Designing a nanobody against the OCT domain of the GTPase Obg

Target, the OCT domain of Obg from Lactococcus lactis subsp. lactis: GFEEEEKPFKVSRDDDGGWRLSGDKIERLFIMTNFDHDESVMKFARQMRAMGVDETLRSMGAKDGDYVRIQKFEFEFVD

Starting nanobody, numbered sequentially rather than by an antibody scheme: QVQLVESGGGLVQPGGSLRLSCAASGFTFDDIAETWVRQAPGKGPEWIATIINGGYKTYADSTKGRFTISRDNAKNTLYLQMTSLKPEDTALYYCARVEYDSGTDDIFSYRGPGTQVTVSS

The two are predicted to dock like this:
Amino acid sequence: GFEEEEKPFKVSRDDDGGWRLSGDKIERLFIMTNFDHDESVMKFARQMRAMGVDETLRSMGAKDGDYVRIQKFEFEFVD
Amino acid sequence: QVQLVESGGGLVQPGGSLRLSCAASGFTFDDIAETWVRQAPGKGPEWIATIINGGYKTYADSTKGRFTISRDNAKNTLYLQMTSLKPEDTALYYCARVEYDSGTDDIFSYRGPGTQVTVSS
Repeated sequence: GFEEEEKPFKVSRDDDGGWRLSGDKIERLFIMTNFDHDESVMKFARQMRAMGVDETLRSMGAKDGDYVRIQKFEFEFVD
Repeated sequence: QVQLVESGGGLVQPGGSLRLSCAASGFTFDDIAETWVRQAPGKGPEWIATIINGGYKTYADSTKGRFTISRDNAKNTLYLQMTSLKPEDTALYYCARVEYDSGTDDIFSYRGPGTQVTVSS
């Protein structure tokens, strides 16, 4: 059968239309992140860019103001 | 060196609106986190909102729905649009900025002196 290497994250839609990011790699990043600390926020920012999260969301039609969620965290997307 | 200068504060009536600006001197747009924080007399600092790499915003529950963080990349300026202002919003508002330099692998943190917002009849 056809096998595809697992991506670092999956994108799905919540019932309210928000974008949900999941997957072992991206969720482990957030478990280790402390958003109260500048260094942790910057590590988050760098890893989101490196994984191509912004590009993926834009290609799937994410618009300004959409919610983007990872586990318990919620962000507002900026286009 | 990056310097941050806030402006736009002042006296406003309850229910009013105000737009704060935070002008950054210097030139960097890559990996940055930009934050508004407020501090009322006799209280600790209170986080308001953060915009990450110009792509993701998150807000404190106390101001969600009333305040909007944004930035203008061409002007290297961060904004806080405040609406439905209440007396408890009275505080010194200041911006903070964290930058990552990929060439040196260093993180730099900057903070402005703040601008006073007073919400009173």

Every structure and every effect on binding described here comes from computational prediction, not from measurement.

1. What happens when the starting nanobody, our first template, receives N53G/G55D/Y100I? Result: Predicted affinity falls sharply. In the template's CDR2, Asn53 hydrogen bonds to the backbone of target Ala45, and Gly55 pairs backbone to backbone with target Val78. In CDR3, Tyr100 lies against target Met42 and Arg46 and hydrogen bonds to the latter. The new design cannot be placed reliably on the target, and it cannot show which mutation is responsible. The template stays.

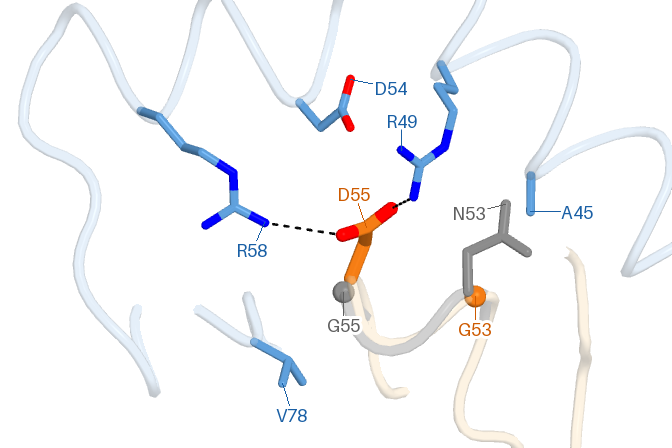
G55D and N53G with target Ala45, Arg49, Asp54, Arg58 and Val78, showing old side chains in gray, new ones in orange and target residues in blue. Each close-up shows one of several predicted models, with close polar atoms joined by dashes; a bond that most other predictions lack is treated as absent in the text.

2. How does the single CDR2 mutation Y59R fare? Result: It is predicted to be highly damaging and is dropped. Binder Tyr59 only grazes target Glu76, yet with arginine there the nanobody has no dependable binding position. So slight a contact does not explain the loss, but a nearby acid is evidently no guarantee that a positive charge will help.

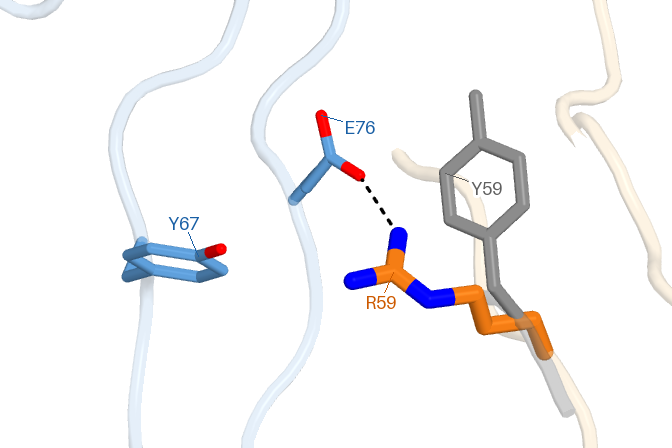
Y59R with target Tyr67 and Glu76.

3. What does N53G do on its own? Result: Predicted binding is greatly reduced, and the template stays. Glycine has no side chain to hydrogen bond to the backbone of target Ala45, and no convincing complex emerges. Losing that anchor on the target helix, perhaps along with added flexibility in CDR2, is a likely cause. This mutation alone could account for design 1.

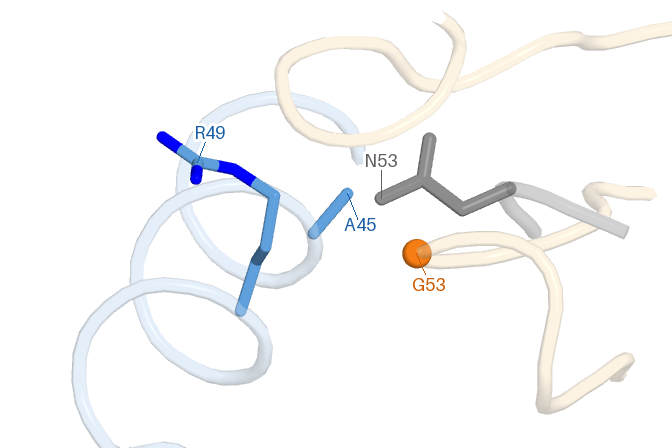
N53G with target Ala45 and Arg49.

4. What follows from D30W/Y56H, in CDR1 and CDR2? Result: The predicted effect is strongly negative, so neither is kept. Binder Asp30 makes a backbone hydrogen bond with target Arg49, while binder Tyr56 nestles among target Met48, Asp54, Val68, Phe75 and Phe77 and hydrogen bonds to Asp54. The new design's placement is too uncertain to assign contacts. Histidine may be too small and polar for this largely hydrophobic patch, or the bulky tryptophan may be at fault.

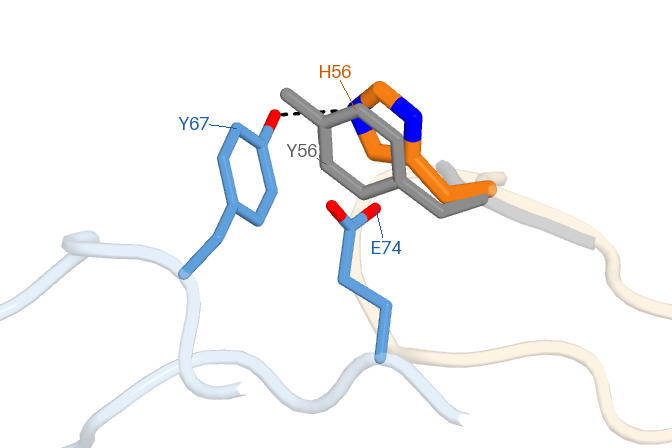
Y56H with target Tyr67 and Glu74, the old binder superimposed on the new pose.

5. What about D31I/G55T/D105G, one mutation in each CDR? Result: Predicted affinity rises slightly, and this becomes the template. Binder Thr55 keeps the backbone bond to target Val78 and adds packing against target Phe77. Binder Ile31 gives up the aspartate's contact with target Arg46 and its salt bridge to target Arg49, and binder Gly105 loses a glancing touch on Arg46. Elsewhere, binder Asn53 gains packing on target Ala45 and a hydrogen bond to Arg49, which releases binder Asp30. Binder Ile32 replaces Val98 against target Met42. The threonine contact plausibly helps, though this design does not isolate it.

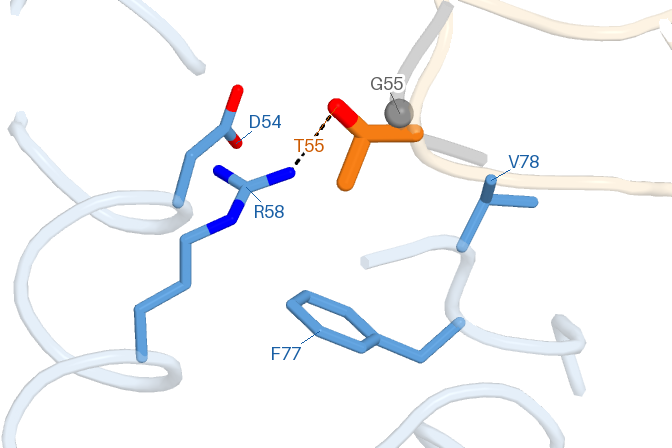
G55T with target Asp54, Arg58, Phe77 and Val78.

6. How does CDR2 respond to N53K/T55L/K57Y? Result: Predicted affinity decreases steeply, and the template stays. Besides replacing binder Asn53 and Thr55, this design alters Lys57, which pairs with the backbone of target Glu76 and rests on target Glu76 and Val78. No trustworthy arrangement of the two proteins remains. Design 3 makes the loss of asparagine a suspect, but the bulkier side chains at 55 and 57 may contribute.

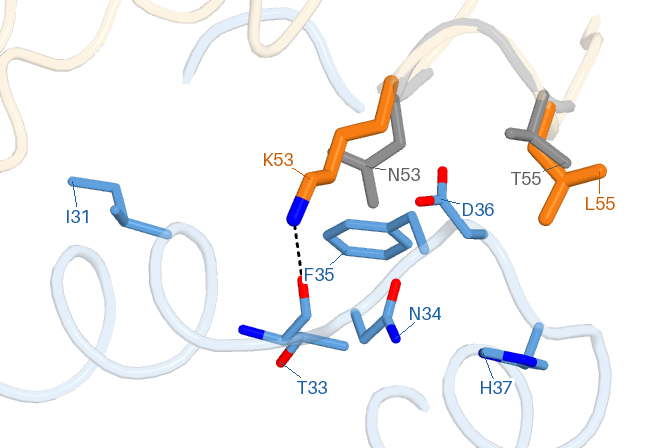
T55L and N53K with target Ile31, Thr33, Asn34, Phe35, Asp36 and His37, the old binder superimposed on the new pose.

7. What is the effect of I31V/N53L? Result: The pair is predicted to be very damaging and is not carried forward. The nanobody's position on the target becomes uncertain. Binder Ile31 has no lasting target contact to lose, which points toward position 53. Leucine is about the size of asparagine, but its side chain cannot hydrogen bond to target Ala45 or Arg49, suggesting that the polar amide matters.

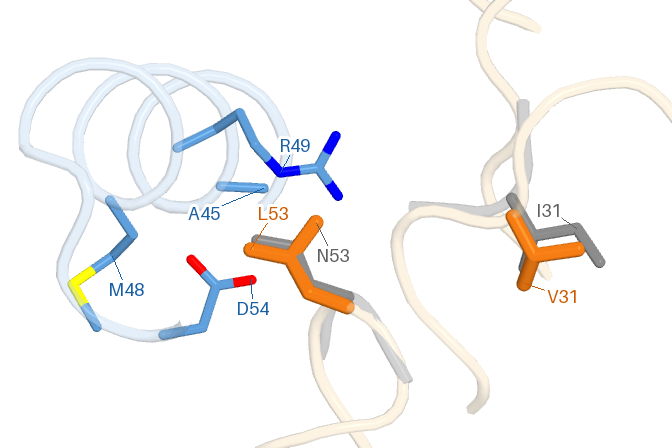
N53L and I31V with target Ala45, Met48, Arg49 and Asp54.

8. Where does the CDR2 pair K57H/Y59F lead? Result: Predicted binding is much reduced, leaving the template as it is. Both original binder residues sit by target Glu76, Lys57 closely and Tyr59 marginally, and the mutant has no well-defined binding mode. A long, positive lysine may suit that acidic neighbour better than a shorter, mostly neutral histidine. However, design 2 shows that position 59 is sensitive too, so the missing hydroxyl could also matter.

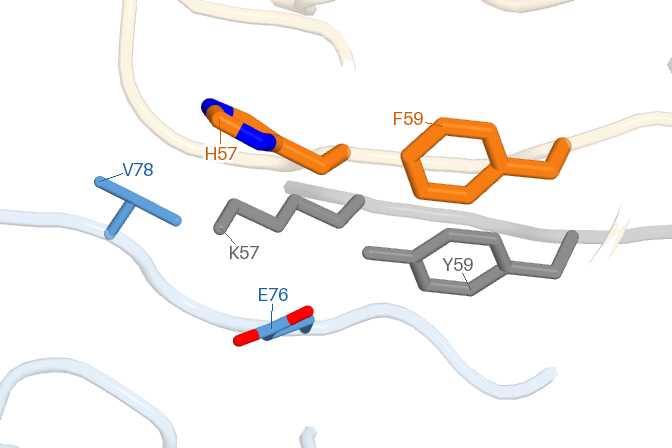
K57H and Y59F with target Glu76 and Val78.

9. What happens when T55S removes a methyl group from CDR2? Result: Predicted affinity falls, and threonine stays. Binder Ser55 retains the backbone bond to target Val78 and gains a hydrogen bond to target Asp54, but no longer rests against target Phe77. The nonpolar contact with that ring appears to be worth more than a hydrogen bond for which water can compete.

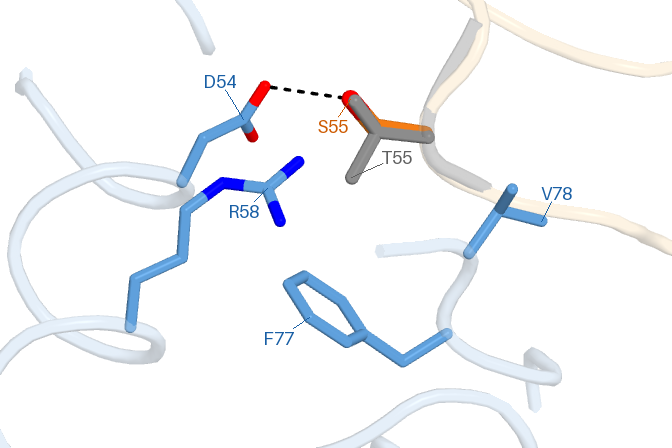
T55S with target Asp54, Arg58, Phe77 and Val78.

10. How does I31E/S102P, in CDR1 and CDR3, compare with the template? Result: Predicted binding is improved, and both mutations are carried forward. Binder Glu31 reaches target Arg46, whereas isoleucine held no stable contact. Binder Asp30 regains its bond to target Arg49 as Asn53 loses its own, and binder Val98 returns to target Met42 in place of Ile32. Binder position 102 has no consistent target contact before or after. An acid suits these arginines, and proline may stiffen CDR3, but their contributions cannot be separated.

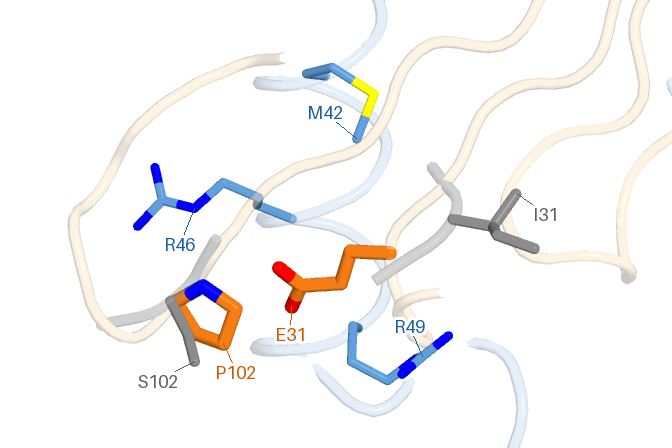
I31E and S102P with target Met42, Arg46 and Arg49, the old binder superimposed on the new pose.

11. What comes of E31I/Y56F/G103D? Result: Predicted binding is essentially unchanged, so design 10 remains the template. Binder Phe56 lacks the tyrosine's hydrogen bond to the backbone of target Asp54 and leaves target Phe77, settling among target Met48, Val53, Asp54, Leu57 and Phe75. Binder Ile31 leaves target Arg46 and just brushes target Arg49, while CDR3 position 103 still has no regular partner. Design 10's shifts around Arg49 and Met42 reverse, binder Trp47 meets target Phe35, and binder Tyr100 stops packing against Arg46. An aromatic ring at 56 may suffice without its hydroxyl, although gains and losses could be cancelling.

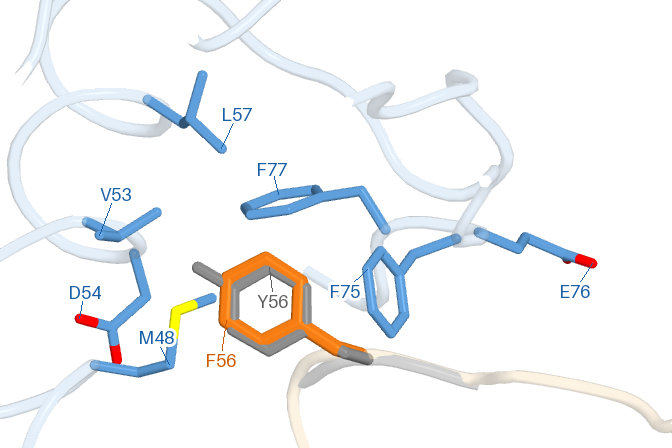
Y56F with target Met48, Val53, Asp54, Leu57, Phe75 and Phe77.

12. What does P102G/S109D do in CDR3? Result: The predicted effect is negative and large, and both are discarded. Binder Ser109 hydrogen bonds to target Asp38, whereas binder Pro102 has no steady partner on the target. The mutant complex is too uncertain to interpret. Aspartate could repel Asp38, and glycine could loosen the loop.

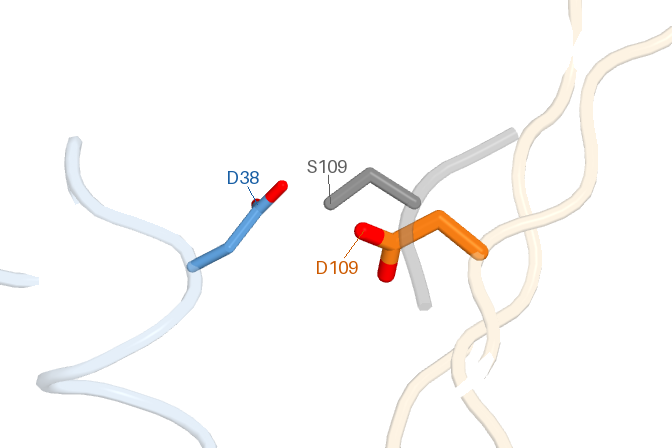
S109D with target Asp38.

13. How does S109D fare with Pro102 left in place? Result: Predicted affinity decreases greatly, so serine stays. The hydrogen bond to target Asp38 gives way to two negative charges close together. Binder Ala33 and Ile52 now meet target Val41, and binder Thr58 meets target Phe35, but binder Asp30, Glu31 and Ile107 lose target Arg49, Arg46 and Glu39, respectively. Repulsion probably drives this rearrangement, and S109D alone could account for design 12.

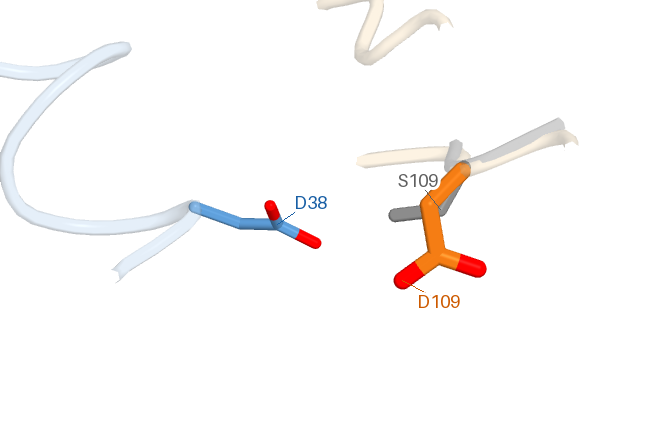
S109D beside target Asp38.

14. What happens when D106E lengthens an acidic side chain in CDR3? Result: The mutation is predicted to be advantageous and joins the template. Neither aspartate nor glutamate at binder position 106 contacts the target consistently, so the contacts do not explain the gain. An indirect effect on loop shape is possible.

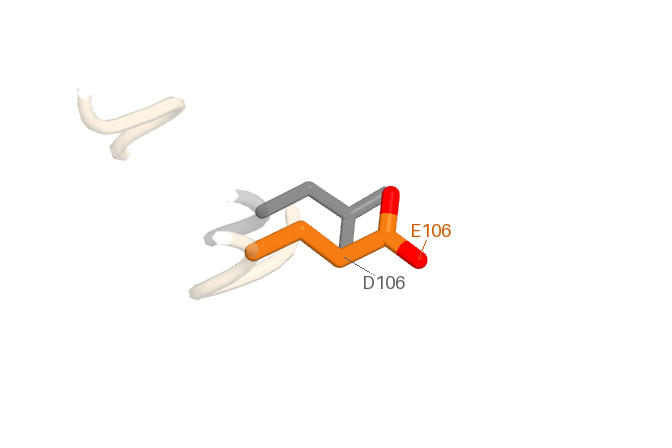
D106E, with no target residue near enough to be drawn.

The best design overall is design 14, which carries D31E/G55T/S102P/D105G/D106E relative to the start. Its predicted binding is greatly improved over the starting nanobody's, with moderate confidence in the modelled interface.

Final sequence: QVQLVESGGGLVQPGGSLRLSCAASGFTFDEIAETWVRQAPGKGPEWIATIINGTYKTYADSTKGRFTISRDNAKNTLYLQMTSLKPEDTALYYCARVEYDPGTGEIFSYRGPGTQVTVSS

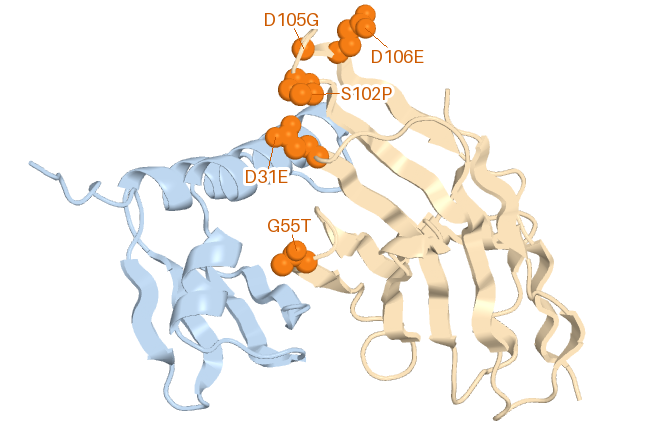
The whole final complex, with the target in pale blue, the binder in pale orange and side chains that differ from the start as orange spheres.

What does this target want from a binder? The predictions favor a CDR2 that pairs its backbone with target Glu76 and Val78 while also holding the neighbouring helix. Binder Ile52 covers target Phe35, Phe44 and Ala45, and binder position 53 favors asparagine, bonded to the Ala45 backbone: every design that replaces it fares far worse. At 55, threonine against target Phe77 is preferred to serine. At 56, tyrosine, or apparently phenylalanine, suits the hydrophobic patch around target Met48 and Phe75. Binder Lys57 and Tyr59 are best retained, although Lys57 is never changed alone. Binder Thr58 on target Phe75 and the salt bridge from framework Lys64 to target Glu74 are present but untested.

In CDR3, binder Val98, Tyr100 and Ile107 offer nonpolar surface to target Met42, and position 109 favors a neutral hydrogen bond donor, serine, facing target Asp38. The best design also carries Glu31, Pro102, Gly105 and Glu106, none firmly in contact in its model, and only Glu106 has a benefit shown in isolation. The predictions argue most directly against glycine at 53, arginine at 59 and aspartate at 109, and they suggest caution with histidine at 56 or 57.